Shaping a minibinder against a Clostridium OsmC-like protein

The starting design is a minibinder of 74 residues, and the prediction cannot settle on where it sits against its target, an OsmC-like protein from Clostridium.

Target sequence: MLDKTKQSGGTNKGMNPAQLLLCTLGGCQAMSIASYANKYGVDIKYLSIELEGDMDSNTSPSSSTSRSGYQDIRFKVNIRTDSPENKVRELVEFVEKTCPMGDSIRNSVPIEPAKISIEKQMHYMGSL

Starting binder: SEEVIIIFPNPIRDSDGRPLPYPIRLIRRPEDRGKVIVELFPAEDLPAVIAEYPDYEIIPAGDVLILRPRRRRQ

Backbone model:
Amino acid sequence: MLDKTKQSGGTNKGMNPAQLLLCTLGGCQAMSIASYANKYGVDIKYLSIELEGDMDSNTSPSSSTSRSGYQDIRFKVNIRTDSPENKVRELVEFVEKTCPMGDSIRNSVPIEPAKISIEKQMHYMGSL
Amino acid sequence: SEEVIIIFPNPIRDSDGRPLPYPIRLIRRPEDRGKVIVELFPAEDLPAVIAEYPDYEIIPAGDVLILRPRRRRQ
């Protein structure tokens, strides 16, 4: 079903920045699972990761004490394989502990203030 | 009303710079806008995966394919 209202922060046809953050986390996990599967003796026939999270408020922060970003993020790993279940679990647990994007989200990463570069618009008559 | 699908058909490198020889499909379904799906699949399946979307136009954008619903014929 089409979203009856516009997605916050995005277009009808694309992913908004919050969805892209989840995709980056899921992409890192999926790529790490694929990268280490052979080492764990796991032959992956199919892999998908479903990700979701809750955001408390999209309004003024003064209306509550909660932050504007994700309050939590949840994911589910779906694997089709004939490989032993214990090997699959070891693989996924290793990736959960070592995924760089998961690490970056769980451990607050300082974001320095922007360096601002402003290019003036060319003079209308001088730009030609 | 429509799924958002983006396909990365070329290998994607991991954080160690090693190529991953799997295409990736990113999906947001209209019935659950709070959820995204990241799906890895074998490269030989890429034609079949694209064929799942016969009513979608394929728009190359750099190294990715964006799937957009086709305009209806008059």
């Amino acid at each position: 079903m089409l979203d009856k209202t516009k997605q916050s922060g995005g277009t009808n046809k694309g992913m908004n920045p919050a969805q892209l953050l989840l995709c980056t986390l899921g992409g890192c996990q999926a790529m790490s699972i694929a990268s280490y599967a052979n080492k764990y003796g796991v032959d992956i026939k199919y892999l998908s990761i479903e990700l979701e999270g809750d955001m408390d408020s999209n309004t003024s922060p003064s209306s509550s004490t909660s932050r504007s970003g994700y309050q939590d993020i949840r994911f589910k790993v779906n694997i089709r394989t004939d490989s032993p279940e214990n090997k699959v679990r070891e693989l996924v647990e290793f990736v959960e502990k070592t995924c760089p994007m998961g690490d970056s989200i769980r451990n607050s990463v300082p974001i320095e203030p922007a360096k601002i570069s402003i290019e003036k618009q060319m003079h209308y008559m001088g730009s030609l | 009303s429509e799924e958002v699908i983006i396909i990365f058909p070329n290998p994607i490198r991991d954080s160690d710079g090693r190529p991953l020889p799997y295409p990736i499909r990113l999906i947001r379904r209209p019935e659950d806008r709070g959820k995204v799906i990241v799906e890895l699949f074998p490269a030989e399946d890429l034609p079949a995966v694209i064929a799942e979307y016969p009513d979608y136009e394929i728009i190359p954008a750099g190294d990715v394919l964006i799937l957009r619903p086709r305009r209806r014929r008059q």

All structures and outcomes here are computed from predictions of the interface, and none is measured. Each variant is compared with the reference, the best design so far, which at first is the starting design. Residues belong to the binder unless marked as the target's.

Q: What happens with R28N in the first strand and V38T in the second?

A: The variant ranks worse. Both positions end up with small polar side chains, but neither design docks reliably, so contacts cannot explain the drop.

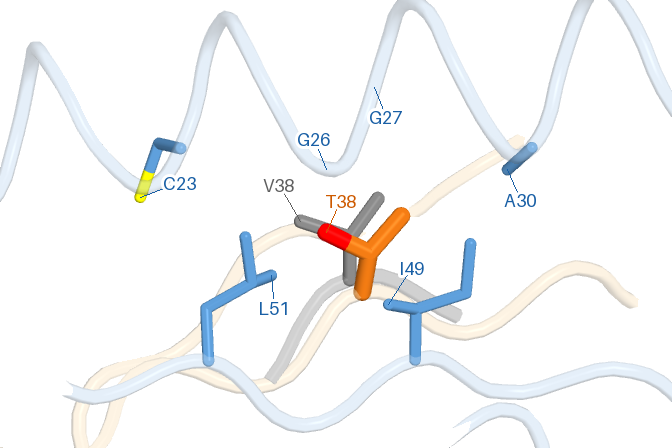
V38T near target C23, G26, G27, A30, I49 and L51, with the old side chain gray, the new one orange and target residues blue. Here and below, any dashes link polar atoms that lie close in one sampled model; the discussion ignores those that don't recur across predictions.

Q: What about I6Q in the first helix, D16R in a loop, and R28Y and K35R in the strands?

A: Together they are predicted to be harmless, with no real gain. The binder's placement remains uncertain, and the starting design stays the reference.

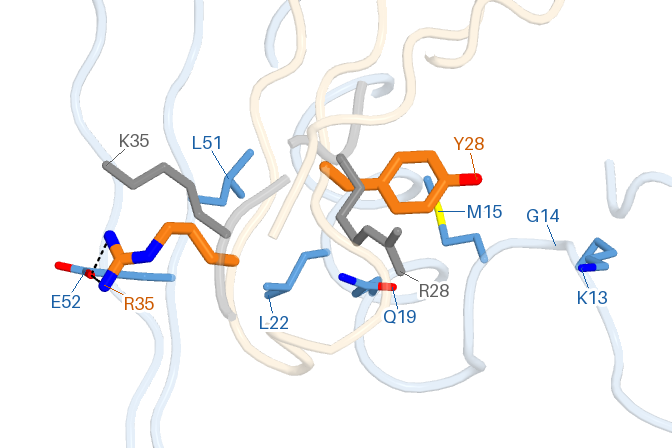
K35R and R28Y with target K13, G14, M15, Q19, L22, L51 and E52.

Q: How do the loop replacements S1V and P30S fare?

A: The ranking is about the same. A greasier first residue and a presumably looser loop still yield no dependable docking, and neither is kept.

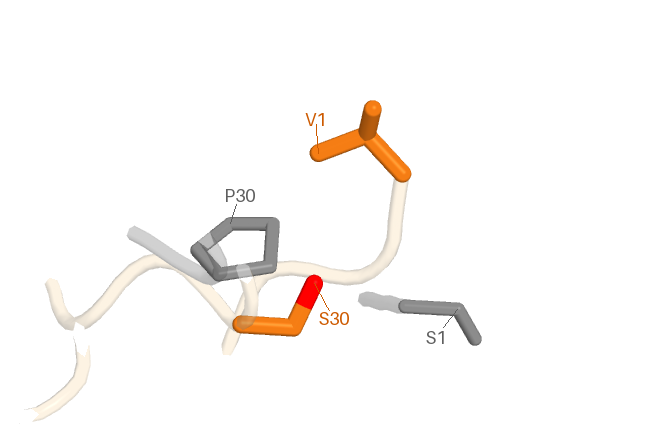
S1V and P30S, with the old binder laid onto the new pose and no target residue close enough to draw.

Q: Suppose the second strand takes E39H and L40M?

A: This variant is expected to be a weaker binder. It trades an acid for a ring and a branched side chain for a flexible one, but without a trustworthy pose the cause is unclear.

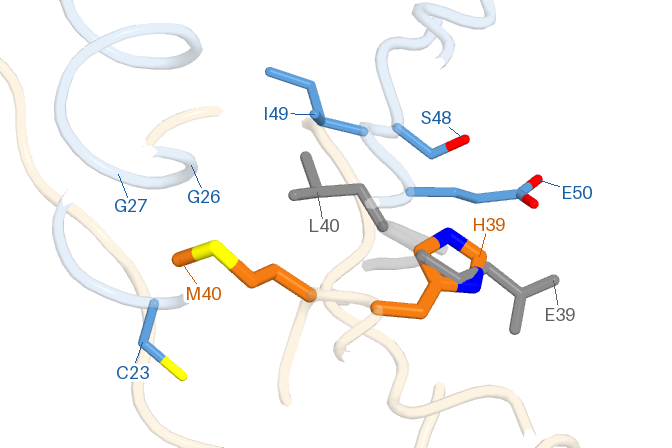
L40M and E39H near target C23, G26, G27, S48, I49 and E50, with the old binder laid onto the new pose.

Q: And D16N in a loop, with I27E in the first strand?

A: The pair is predicted to be harmful. Glutamate generally suits a strand less well than isoleucine, though that is only a guess at the cause, since the placement is still unresolved.

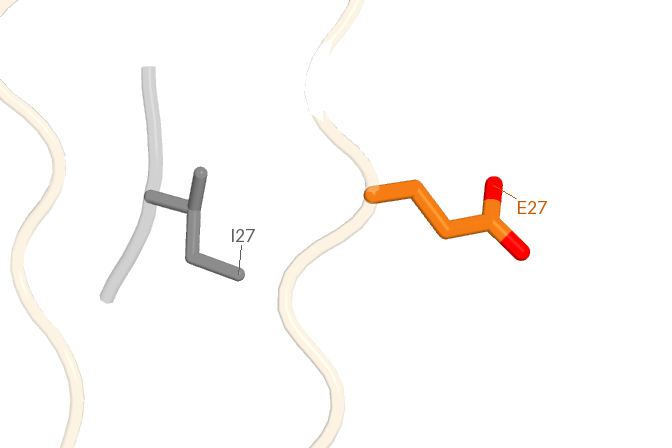
I27E, with the old binder laid onto the new pose and no target residue within drawing range.

Q: What follows from Y22F in a loop, I24M and R28Y in the first strand, and E39D in the second?

A: The variant ranks better and becomes the reference. A definite pose now emerges. F22 rests against target A34 and I44, M24 against target M31, and Y28 along target G14, M15 and Q19. D39 hydrogen-bonds to target Y46 and S48, while its strand pairs with the target strand running from L47 to L51.

Nonpolar groups thus meet nonpolar patches, and a short acid finds hydroxyl-bearing partners. No single replacement can take the credit, and R28Y has already appeared in other company without a gain.

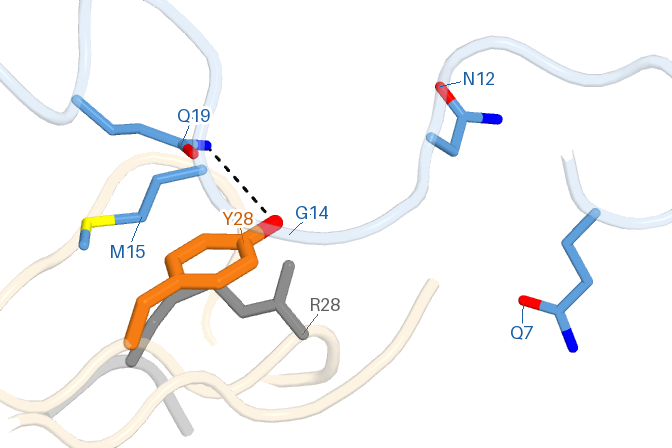
R28Y beside target Q7, N12, G14, M15 and Q19.

Q: Now what do K35L, I37K, D39S and L40V do along the second strand?

A: They rank worse, and the pose becomes uncertain. In the reference, K35 forms a salt bridge with target E50, I37 grazes target S48 to E50, D39 makes its hydrogen bonds, and L40 lies against target A30 and L47. Leucine cannot form a salt bridge, and serine and valine may reach too short, but these effects cannot be separated.

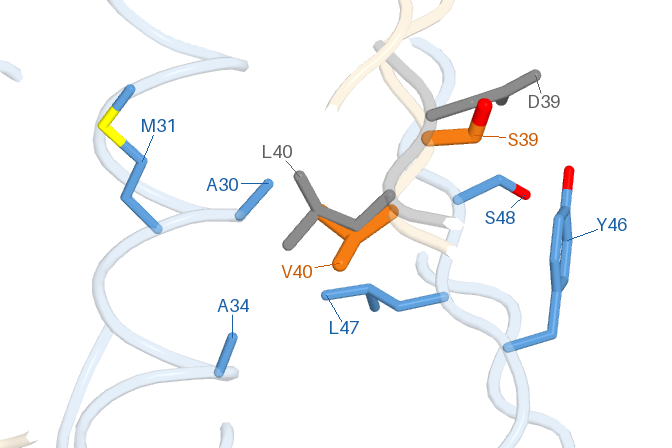
L40V and D39S with target A30, M31, A34, Y46, L47 and S48.

Q: How does the binder respond to L20V, F22L, Y28K and V38D?

A: It is expected to be a far weaker binder, and it no longer docks reliably. L20 and F22, which meet target A34 in the reference, both shrink, and Y28 loses its ring. V38 sits against target G26 and shares backbone hydrogen bonding with target I49, so aspartate there might both bury a charge and unsettle the strand pairing.

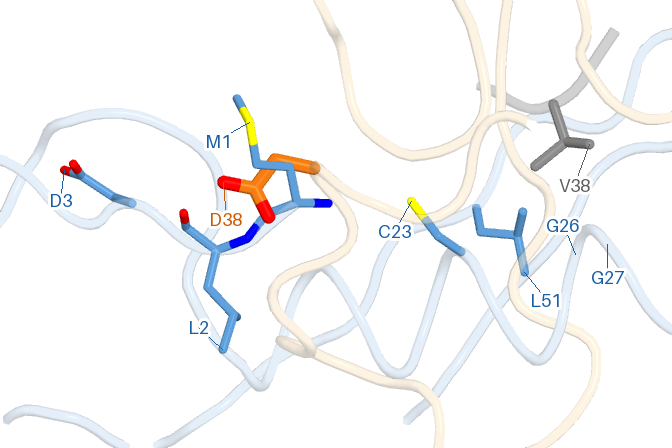
V38D with target M1, L2, D3, C23, G26, G27 and L51, the variant laid onto the earlier design's pose.

Q: What does F22W do by itself?

A: It is predicted to be harmful. Phenylalanine fits against target A34 and I44, whereas tryptophan leaves the binder without a clear position. The larger double ring may be too bulky for this spot.

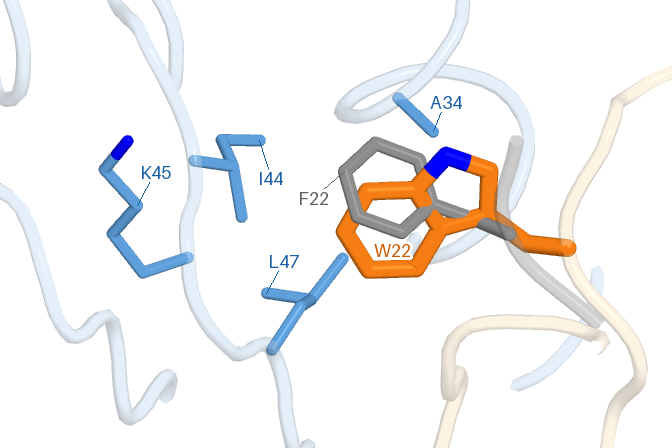
F22W near target A34, I44, K45 and L47.

Q: Where do V36S and D39N leave the design?

A: It ranks far worse, with its placement in doubt. V36 nestles among target Q19, L22, C23 and L51 and pairs with the backbone of that L51. Serine would probably underfill this mostly nonpolar site, while asparagine removes the charge next to target Y46 and S48. Either or both could be responsible.

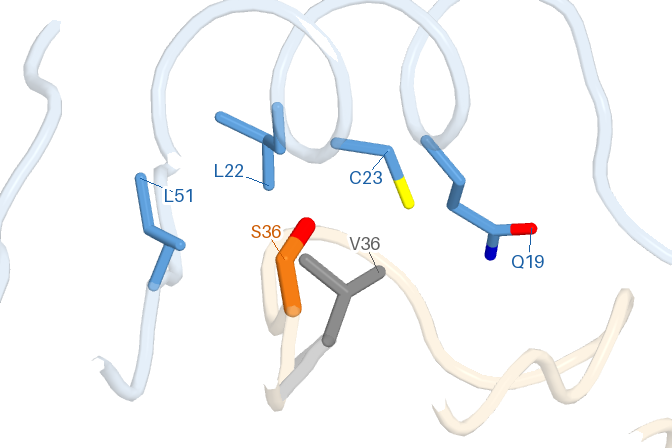
V36S with target Q19, L22, C23 and L51, the variant laid onto the earlier design's pose.

Q: What if methionine enters at two sites, as I12M and V36M?

A: The result is expected to be a weaker binder, again lacking a settled pose. Loop residue I12 touches target M31 in the reference, and V36 fills the site just described. Methionine keeps both nonpolar, so shape may matter as well as greasiness.

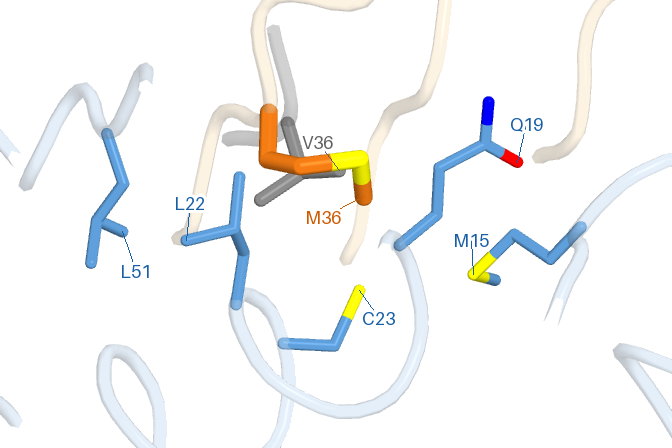
V36M among target M15, Q19, L22, C23 and L51.

Q: What is the effect of R33I, in the loop before the second strand?

A: It is predicted to be helpful and is carried forward. The arginine has no lasting partner on the target, while isoleucine leans on target N16. Nearby, R29 and D32 gain backbone hydrogen bonds to target Q19, and G34 gains one to the backbone of target G53, though V4 leaves target G14. The replacement seems to help the whole loop settle against the target.

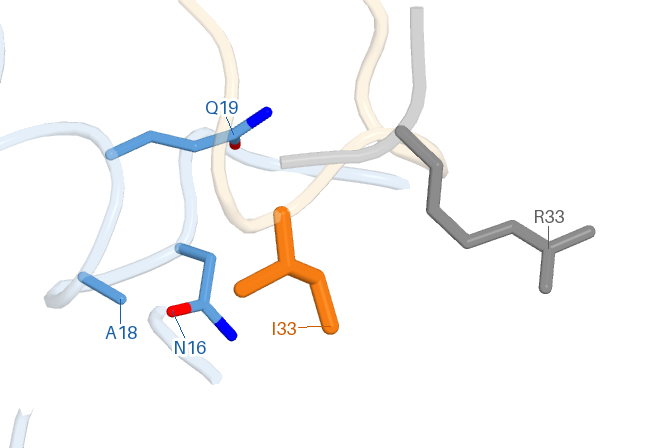
R33I beside target N16, A18 and Q19, with the old binder laid onto the new pose.

Q: Does F22Y, which restores the starting residue, make a difference?

A: It is predicted to be harmless, ranking about the same, so F22 stays. Here phenylalanine contacts target I44, whereas tyrosine contacts target A34 and hydrogen-bonds to the backbone of target I44. The extra bond brings no net gain, perhaps because the hydroxyl gives up water to make it.

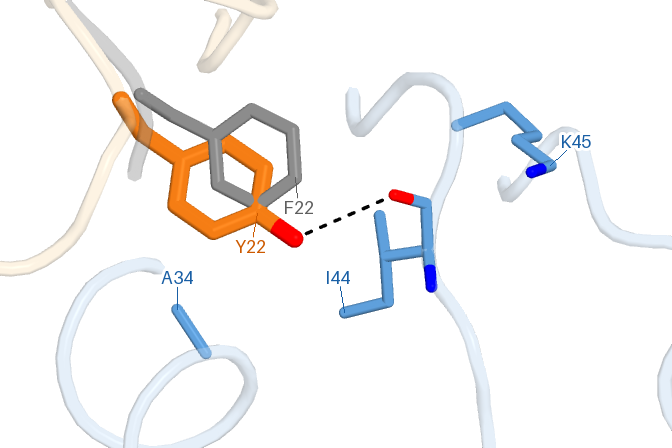
F22Y with target A34, I44 and K45.

Q: What comes of exchanging basic residues in the strands, with R25K and K35R?

A: The variant is expected to be a stronger binder and takes over as the reference. Position 25 gives up only a faint contact with target Y46. K35 merely lies against target E52 in the preceding reference, but R35 forms salt bridges with target E50 and E52. Arginine's broad charged tip suits these neighbouring acids and is the likelier cause, although the replacements come together.

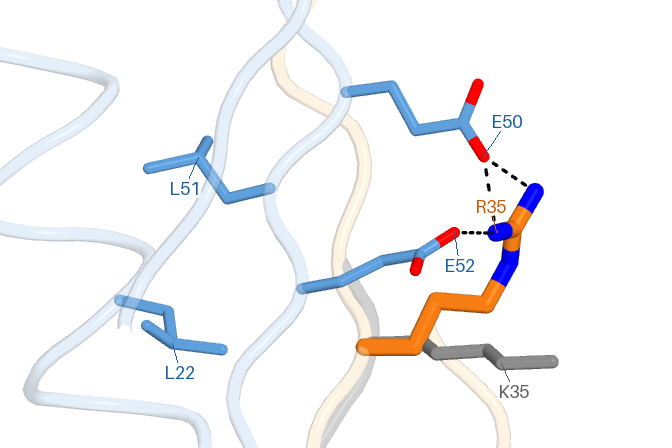
K35R with target L22, E50, L51 and E52.

Q: How do I12V, Y28H, R35W and D39M compare?

A: They rank far worse, and no reliable pose survives. Tryptophan cannot replace the salt bridges of R35, nor methionine the hydrogen bonds of D39. Valine offers less surface to target M31, and histidine is shorter than Y28, which by now reaches the backbone of target K13. Any of these changes may contribute.

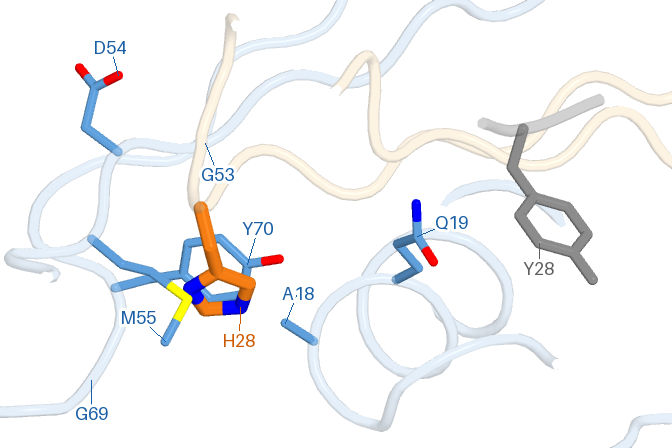
Y28H with target A18, Q19, G53, D54, M55, G69 and Y70, the variant laid onto the earlier design's pose.

Q: What about E2G in the first helix and R29D in a loop?

A: These are predicted to be harmful. Position 2 has no persistent target contact either way, and position 29 keeps its backbone hydrogen bond to target Q19. Elsewhere, M24 gains contact with target M31 and I33 with target Q19, while F22 loses target A34. These mixed shifts do not clearly explain the result.

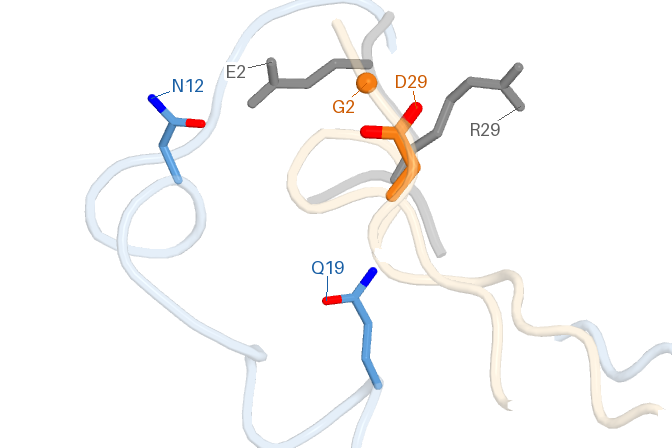
R29D and E2G, with target N12 and Q19.

Q: What happens with P9I in a loop and D45E in the second helix?

A: The variant ranks worse. Neither position holds a contact with the target before or after, yet L20 loses target S35, and F22 loses target A34 and I44. The effect is presumably indirect, perhaps because removing proline reshapes the loop.

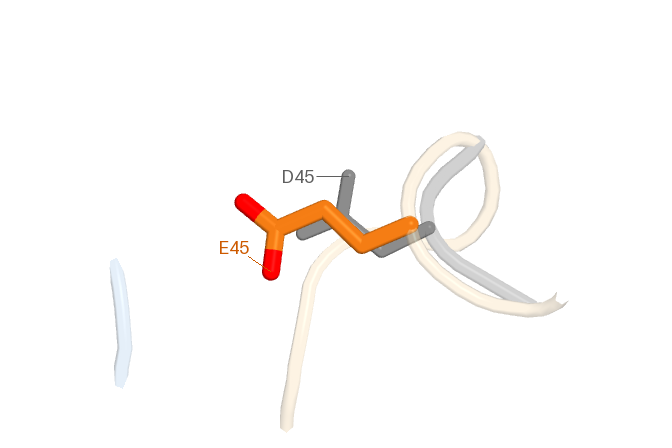
D45E, with no target residue near enough to draw.

Q: What do I6E in the first helix and K25M in the first strand do?

A: They are predicted to be helpful, and both are kept. E6 gives up the light touch of I6 on target M15, while M25 brushes target Y46, which K25 does not steadily reach. More changes elsewhere: R13 and S15 gain backbone hydrogen bonds to target S35, and S15 meets target Y36. L20 and F22 lose the same contacts as in the previous variant, so the new loop interactions may be compensating.

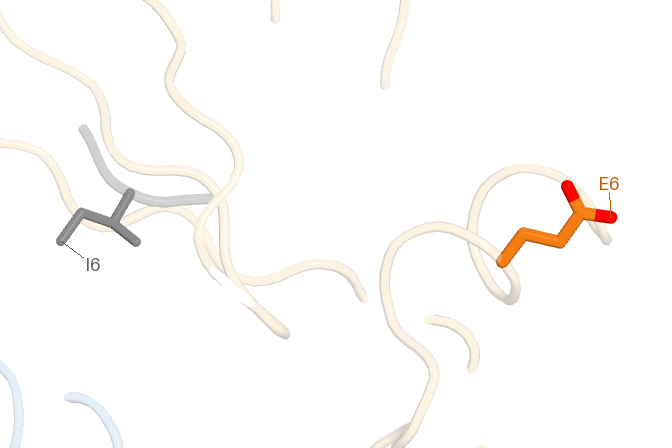
I6E, with the old binder laid onto the new pose and no target residue close enough to show.

This last variant is the best overall. It ranks far better than the start and has a confidently predicted interface, carrying I6E, Y22F, I24M, R25M, R28Y, R33I, K35R and E39D.

Final binder: SEEVIEIFPNPIRDSDGRPLPFPMMLIYRPEDIGRVIVDLFPAEDLPAVIAEYPDYEIIPAGDVLILRPRRRRQ

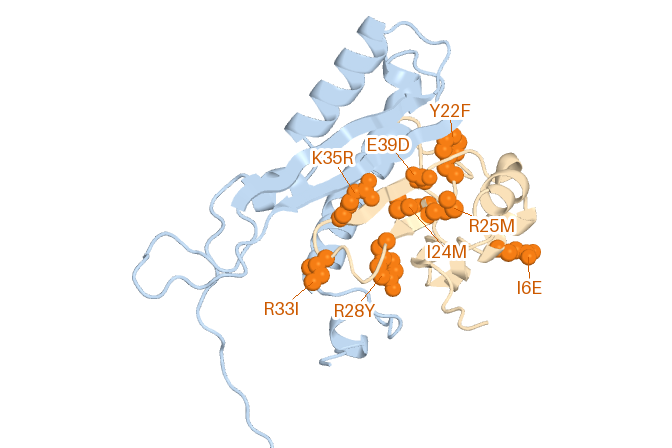
The final complex, with the target pale blue, the binder pale orange and side chains that differ from the start as orange spheres.

So what does this target want? The predictions favor a strand that pairs with its own, joining V36, V38 and L40 to target L51, I49 and L47 through the backbone. These binder positions carry branched nonpolar side chains that also meet the target helix from Q19 to A30. Between them, the predictions favor arginine at 35 for target E50 and E52, and aspartate at 39 for target Y46 and S48.

Around that strand, the favored design has tyrosine at 28 along target K13 to M15 and Q19, with nonpolar I12 and M24 against target M31. Its loops make backbone hydrogen bonds to target Q19, S35 and G53. Isoleucine is preferred to arginine at 33, although its own contact with target N16 does not persist in the final model.

At 22, phenylalanine and tyrosine rank alike, and tryptophan is best avoided. The predictions also argue against serine or methionine at 36, polar residues at 38, dropping the charges at 35 and 39, and replacing Y28, though each of these warnings rests on variants with several replacements.